# Substitutions in a Minibinder Against a Sneathia Panacea Domain-Containing Protein

The target is a Panacea domain-containing protein from Sneathia.

Target sequence: MEYDVLKIAKWLIKYNNFKNETEGEDLITNLKLQKLLYYAQSMSLGFNNKKIFSDRFEPWQHGPVLRKVYDEYKCYGSNGIEYTGENIKLDDETEEILKTTYEYFGKHSAWGLRNLTHSEKPWINAYRLSNLPENIAKEIYIDENEMKEQFIDKYI

Starting binder sequence: MSDKPDYSKMSKEDKIELIIEITEVVINMLKALSGVKSDDDDFNLYASFTISDLIEVLEQIIDVAKS

Structure prediction before any mutation:
Amino acid sequence: MEYDVLKIAKWLIKYNNFKNETEGEDLITNLKLQKLLYYAQSMSLGFNNKKIFSDRFEPWQHGPVLRKVYDEYKCYGSNGIEYTGENIKLDDETEEILKTTYEYFGKHSAWGLRNLTHSEKPWINAYRLSNLPENIAKEIYIDENEMKEQFIDKYI
Amino acid sequence: MSDKPDYSKMSKEDKIELIIEITEVVINMLKALSGVKSDDDDFNLYASFTISDLIEVLEQIIDVAKS
Repeated sequence: MEYDVLKIAKWLIKYNNFKNETEGEDLITNLKLQKLLYYAQSMSLGFNNKKIFSDRFEPWQHGPVLRKVYDEYKCYGSNGIEYTGENIKLDDETEEILKTTYEYFGKHSAWGLRNLTHSEKPWINAYRLSNLPENIAKEIYIDENEMKEQFIDKYI
Repeated sequence: MSDKPDYSKMSKEDKIELIIEITEVVINMLKALSGVKSDDDDFNLYASFTISDLIEVLEQIIDVAKS
């Protein structure tokens, strides 16, 4: 089942906020949230051959970004994001992917995750294309087949 | 994920270019922290890095220089 990506973002924020309250983890920032969403989608593609959401990642200078999510949380700057809304119910498969992504990738800083994406084909290829003179005015997205292949090759 | 790149295989010229590149990142992080804003969303994303990220970038510069 594909979800509204803002619902997935809020789930990750709520999960992090619980860890902040119970274990003292730092609150998640917009930039780190972008990276966790990227690896969650990559993990779902790699393990389940399914997308969690339909939104496509753009290859920004500091790694993959979902513009809809960036716009929602850019007001926080470098501050931690808090979610105080209702509980968010997801199917079990999606929750397992998000928890696994958070536990495996979320232990690293935003800069660390940014560097990780910079070493991987999906971002490298899309960023190069986005900087070609003929593509300056075009919307370039990170290739989802490359995300799947990269995740399988490196993490499975 | 904490697989740090092996900088020792880079040429001296490539290391210098990398140091310049990530030093420019530090400068832009500092500009964003000082309140500089832009219509460019990519630049405004610099405001999403934390002080801890800034320290980590500086440590990476040192690692490259020592490699």

All structures and all shifts in binding described here are computed predictions, unconfirmed by experiment.

## Y46D and D53P

Binder Y46, in helix 2, hydrogen-bonds to target Q61 and H62 and lies against H62. Binder D53, in helix 3, touches target W111 and bonds to its backbone. With Y46D and D53P, predicted binding falls sharply.

No reliable complex emerges. Aspartate may cover target H62 poorly, and proline may distort the helix. The starting design remains the current lead.

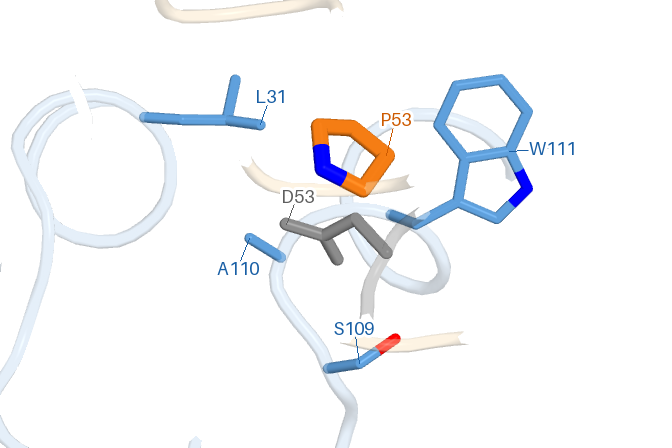
D53P beside target L31, S109, A110 and W111, with the old side chain gray, the new one orange and target residues blue. Each close-up shows one of several predicted models, with close polar atoms joined by dashes; only those that persist from model to model count as bonds in the text.

## M1S and Q60S

Binder M1, in the N-terminal loop, rests on target F105, H108 and L116, while Q60 in helix 3 hydrogen-bonds to target W111 and N115. The double serine mutant's engagement is predicted to fade drastically.

Its position on the target becomes uncertain. Serine is probably too short to replace one or both side chains.

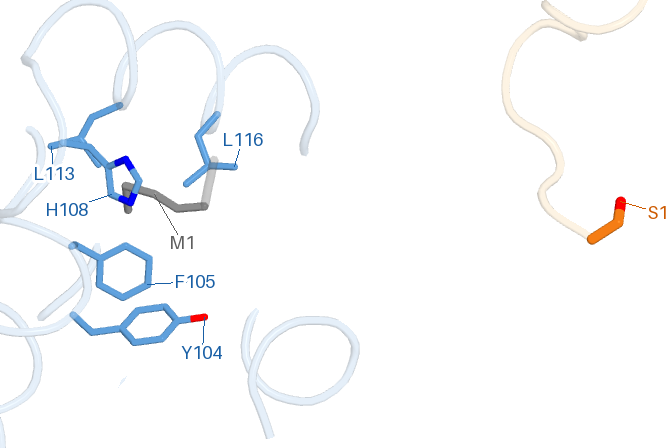
M1S, laid onto the earlier pose, near target F105, H108 and L116.

## D3Y

Binder D3, in the same loop, has no lasting target contact. The D3Y substitution increases predicted affinity.

Y3 lies against target N115 and L116, and its backbone bonds to target H108. Binder S2 gains a hydrogen bond to target S109, while M1 stops packing against target H108. The ring plausibly anchors the loop on a partly nonpolar surface ill suited to aspartate. This mutant becomes the current lead.

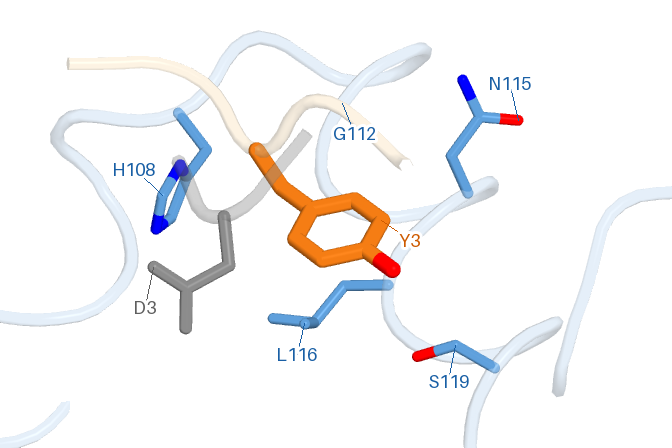
D3Y near target H108, N115 and L116, with the old binder laid onto the new pose.

## L33H and A47K

Binder L33, in helix 1, makes no steady contact, and A47 in helix 2 shares a backbone-to-backbone hydrogen bond with target S78. With L33H and A47K, the complex is expected to form more readily.

K47 keeps that bond, and H33 finds no steady partner. Binder M29 and D42 lose their packing on target W111 and W60 respectively, and D53 loses its hydrogen bond. The contacts do not explain the gain. Both substitutions carry forward.

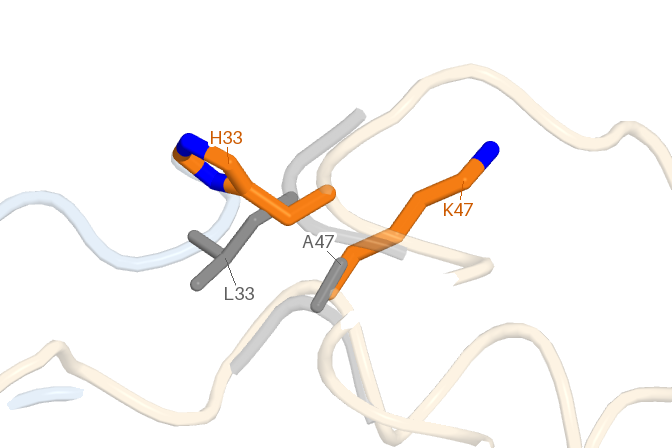
A47K and L33H, with no target residue close enough to be drawn.

## I22L and D42Q

Binder I22, in helix 1, only grazes target W111, as D42 in helix 2 does target W60 and Q61. For I22L with D42Q, the affinity prediction points up.

L22 now settles against target W111, while Q42 meets target W60 and hydrogen-bonds to the Q61 backbone. Either or both may help by closing a gap beside a tryptophan. Both join the current lead.

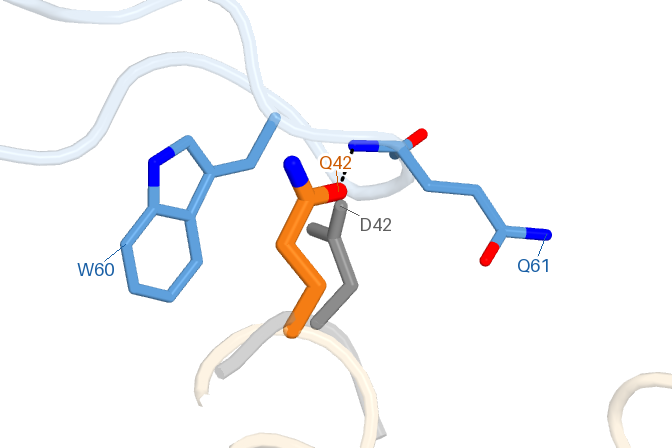
D42Q beside target W60 and Q61.

## L45V and Y46F

In binder helix 2, L45 contacts target W60 and Y70, and Y46 bonds to target Q61 and H62. With L45V and Y46F, predicted binding goes down.

V45 keeps both partners. F46 still covers target H62 but makes neither hydrogen bond, and binder D41 loses its backbone bond to target Y70. The missing hydroxyl, the smaller valine or both could be responsible. The current lead stands.

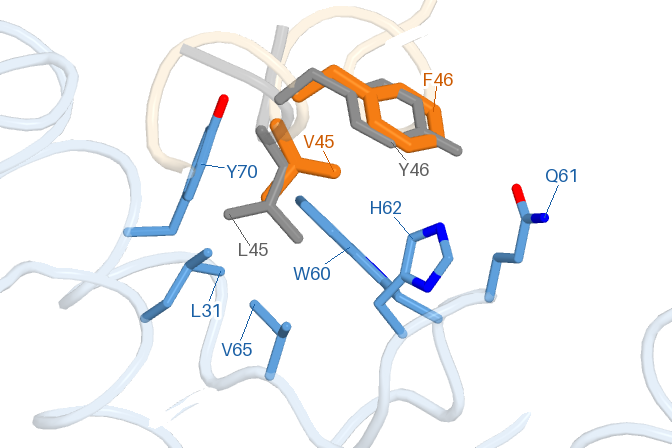
L45V and Y46F among target W60, Q61, H62 and Y70.

## Q42L and Y46Q

Binder Q42 and Y46 both hydrogen-bond to target Q61, and they lean on target W60 and H62 respectively. This mutant's modelled engagement weakens greatly.

No dependable bound arrangement is found. Leucine cannot hydrogen-bond through its side chain and glutamine lacks tyrosine's broad face, so the pair may loosen two holds on one target loop.

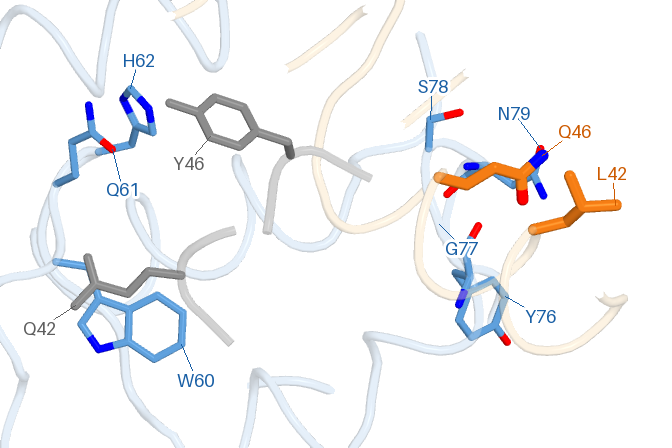
Q42L and Y46Q, laid onto the earlier pose, near target W60, Q61 and H62.

## S2A and Q42D

Binder S2 bonds to both the backbone and side chain of target S109, and Q42 spans target W60 and Q61. Together, S2A and Q42D decrease predicted affinity.

A2 makes only a backbone bond to target H108, and D42 scarcely reaches its partners. Binder Y3 and D41 lose backbone bonds, although M29 and L45 gain packing. The lost polar contacts probably outweigh that gain, and neither substitution is kept.

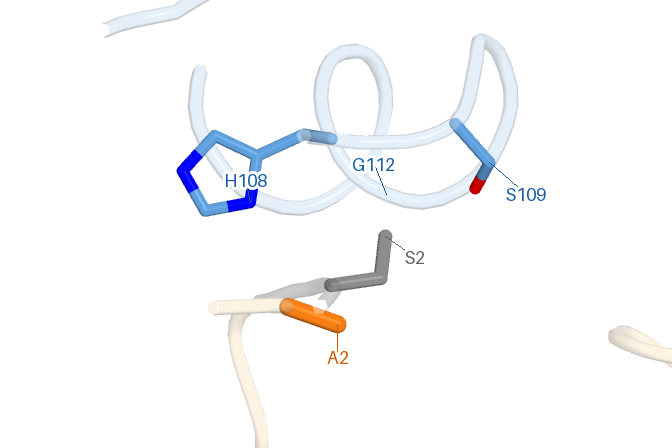
S2A beside target H108, S109 and G112.

## P5Q and H33T

Binder P5, in the N-terminal loop, sits against target N115, while H33 brushes target S78 in the current lead. With P5Q and H33T, the complex is expected to form less readily.

Q5 only skims target N115, and T33 has no steady partner. Binder residues 1 to 3 each lose a hydrogen bond to target H108 or S109. Proline's rigidity may help position the loop, though its effect is not isolated here.

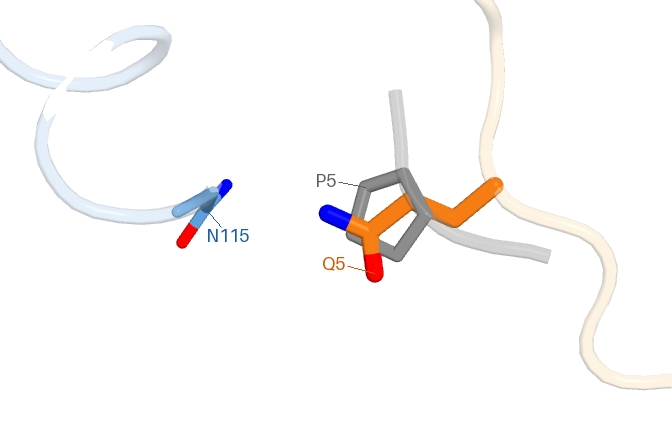
P5Q beside target N115.

## M1Q and Q42L

In the current lead, the backbone of M1 bonds to target H108, and Q42 engages target W60 and Q61. For M1Q with Q42L, the affinity prediction points down.

Q1 preserves the backbone bond. L42 still touches target W60 but makes no bond to target Q61. That loss is a likely cause, although removing methionine may also matter.

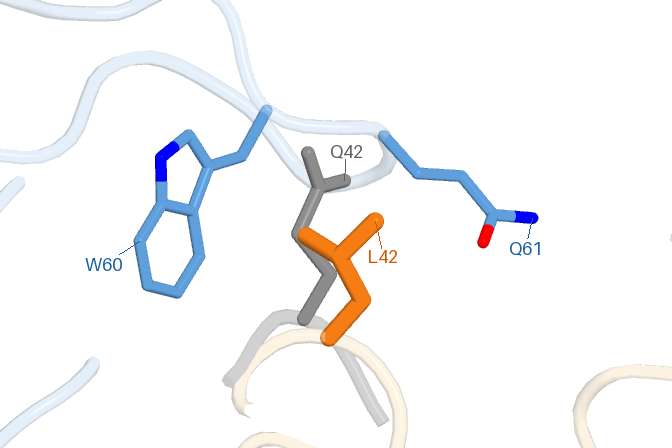
Q42L beside target W60 and Q61.

## S2N and F49T

Binder S2 bonds to target S109, while F49, in the loop after helix 2, nestles among target L31, H62 and W111. With S2N and F49T, predicted binding stays about level.

N2 reproduces serine's bonds, but T49 only brushes target L31 and S78. Binder L22 loses its packing and Y46 its bond to target Q61. New packing of binder Y3 on target H108 and binder M29 on target W111 may compensate. The current lead is retained.

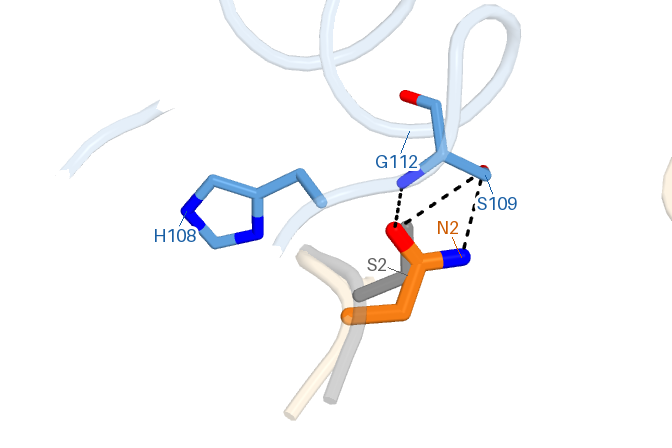
S2N beside target H108, S109 and G112.

## K47G and S48A

At the end of binder helix 2, K47 pairs its backbone with that of target S78, and S48 lightly touches target T29, N30, L31, G77 and S78. This mutant's engagement is predicted to fade.

G47 keeps the backbone bond, A48 rests on target L31, and other contacts are gained, so contacts do not account for the decline. Glycine may destabilize the helix.

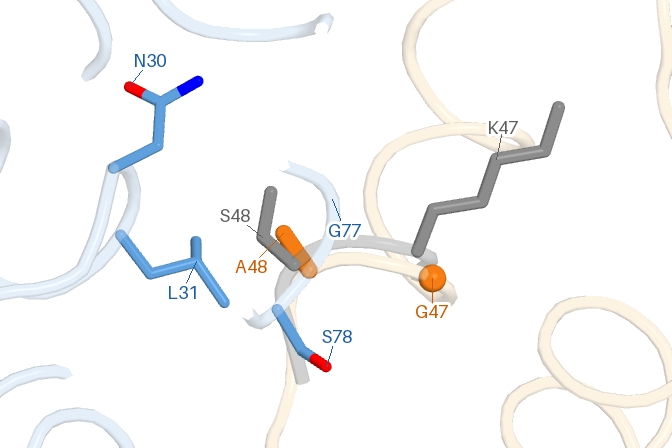
S48A and K47G near target N30, L31, G77 and S78.

## Q42I

Binder Q42 lies along target W60 and hydrogen-bonds to the backbone of target Q61. On its own, Q42I lowers predicted affinity.

I42 makes only glancing contact with target Q61. This single substitution suggests that the site favors glutamine's reach and amide tip, consistent with the paired mutants carrying leucine or aspartate here.

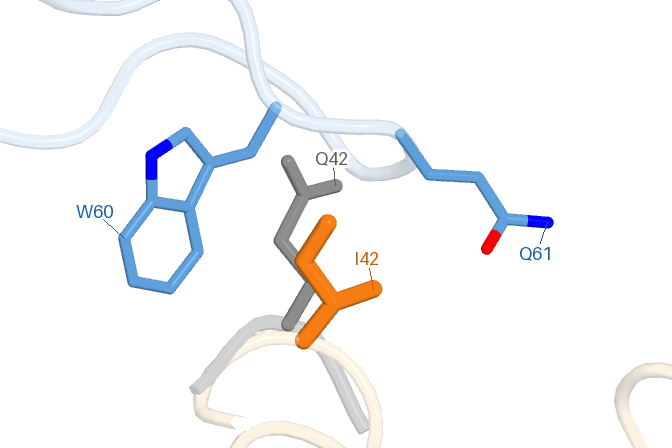
Q42I beside target W60 and Q61.

## L45I and Y46M

Binder L45 touches target W60 and Y70, while Y46 bonds to target Q61 and H62. With L45I and Y46M, the complex is expected to form about as readily.

I45 adds contact with target L31, and M46 covers target H62 without hydrogen bonds. Binder M29, D41 and K47 gain contacts, whereas S2 and Y3 lose bonds. Extra packing may offset the lost bonds, so tyrosine's hydroxyl seems dispensable in this setting. The current lead is unchanged.

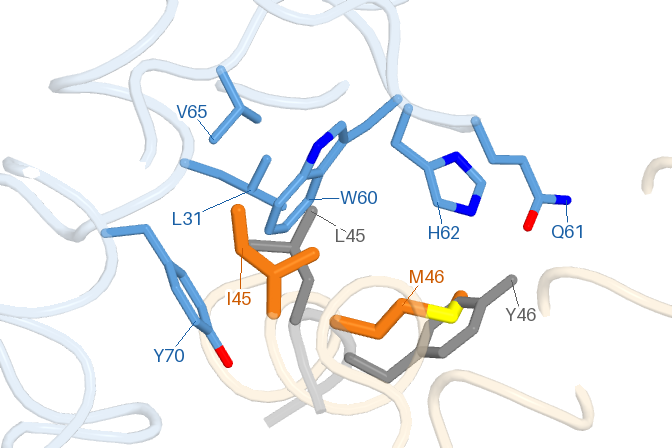
L45I and Y46M among target L31, W60, H62 and Y70.

## Y3T and F49I

Binder Y3 rests on target N115 and L116 and bonds to target H108, while F49 contacts target L31, H62 and W111. For Y3T with F49I, the computed affinity is lower.

T3 touches target H108, G112 and L116 without the backbone bond, and I49 merely grazes target L31 and S78. Binder M1 gains packing, but S2 loses its bonds and L22 its contact. Removing either ring could underlie the decline.

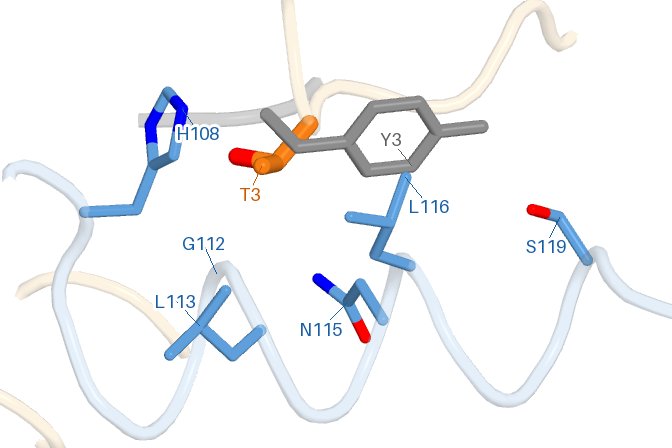
Y3T near target H108, G112, N115 and L116.

## D53Y

Binder D53, in helix 3, now has only faint contact with target L31, A110 and W111. With D53Y, predicted binding drops steeply.

The mutant cannot be placed reliably on the target. Since the current lead already lacks a hydrogen bond here, crowding by the large ring is a plausible cause, though loss of the charge may contribute.

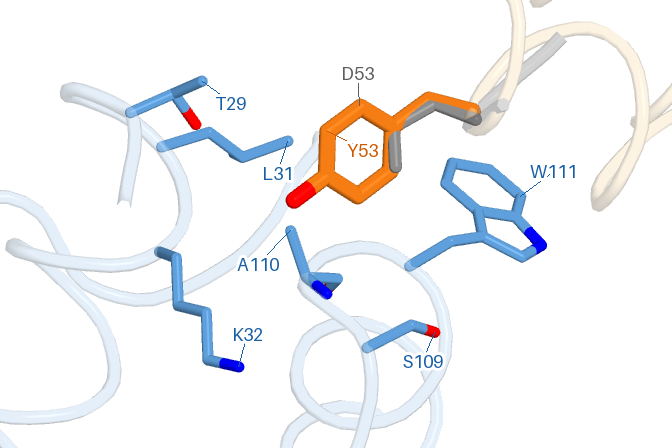
D53Y, laid onto the earlier pose, near target L31, K32, A110 and W111.

## The final design and what the target favors

The best design overall carries D3Y, I22L, L33H, D42Q and A47K, and is predicted to bind far better than the starting design.

Final binder sequence: MSYKPDYSKMSKEDKIELIIELTEVVINMLKAHSGVKSDDDQFNLYKSFTISDLIEVLEQIIDVAKS

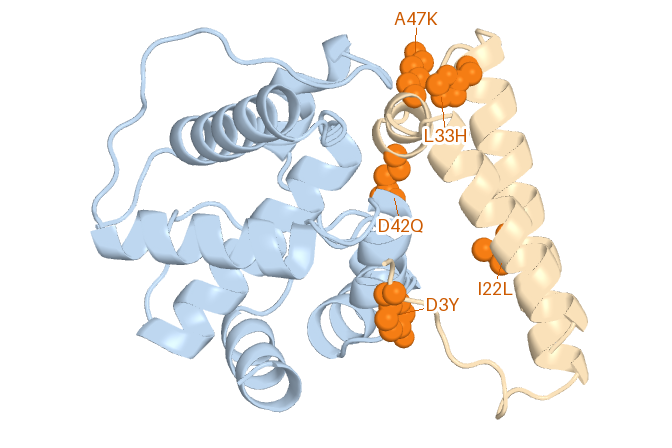
The final complex, with the target pale blue, the binder pale orange and side chains that differ from the start as orange spheres.

The predictions favor a binder whose N-terminal loop lies along target H108, S109, N115 and L116. Tyrosine at binder position 3 has the most direct support. Paired substitutions also suggest a small hydrogen-bonding residue at 2 and proline at 5.

Against target W60, Q61, H62 and Y70, they favor glutamine at binder position 42, leucine or isoleucine at 45, and a side chain at 46 that covers the histidine: tyrosine, or methionine when paired with I45. Binder D41 adds a salt bridge to target R67. Target W111 is enclosed by nonpolar binder residues L22, V25, F49 and V57, with E56 and Q60 supplying hydrogen bonds around it, although F49T is tolerated alongside S2N.

The predictions disfavor isoleucine at binder position 42 and, strongly, tyrosine at 53. Paired substitutions also caution against proline at 53, aspartate or glutamine at 46, glycine at 47 with alanine at 48, and serines at both 1 and 60.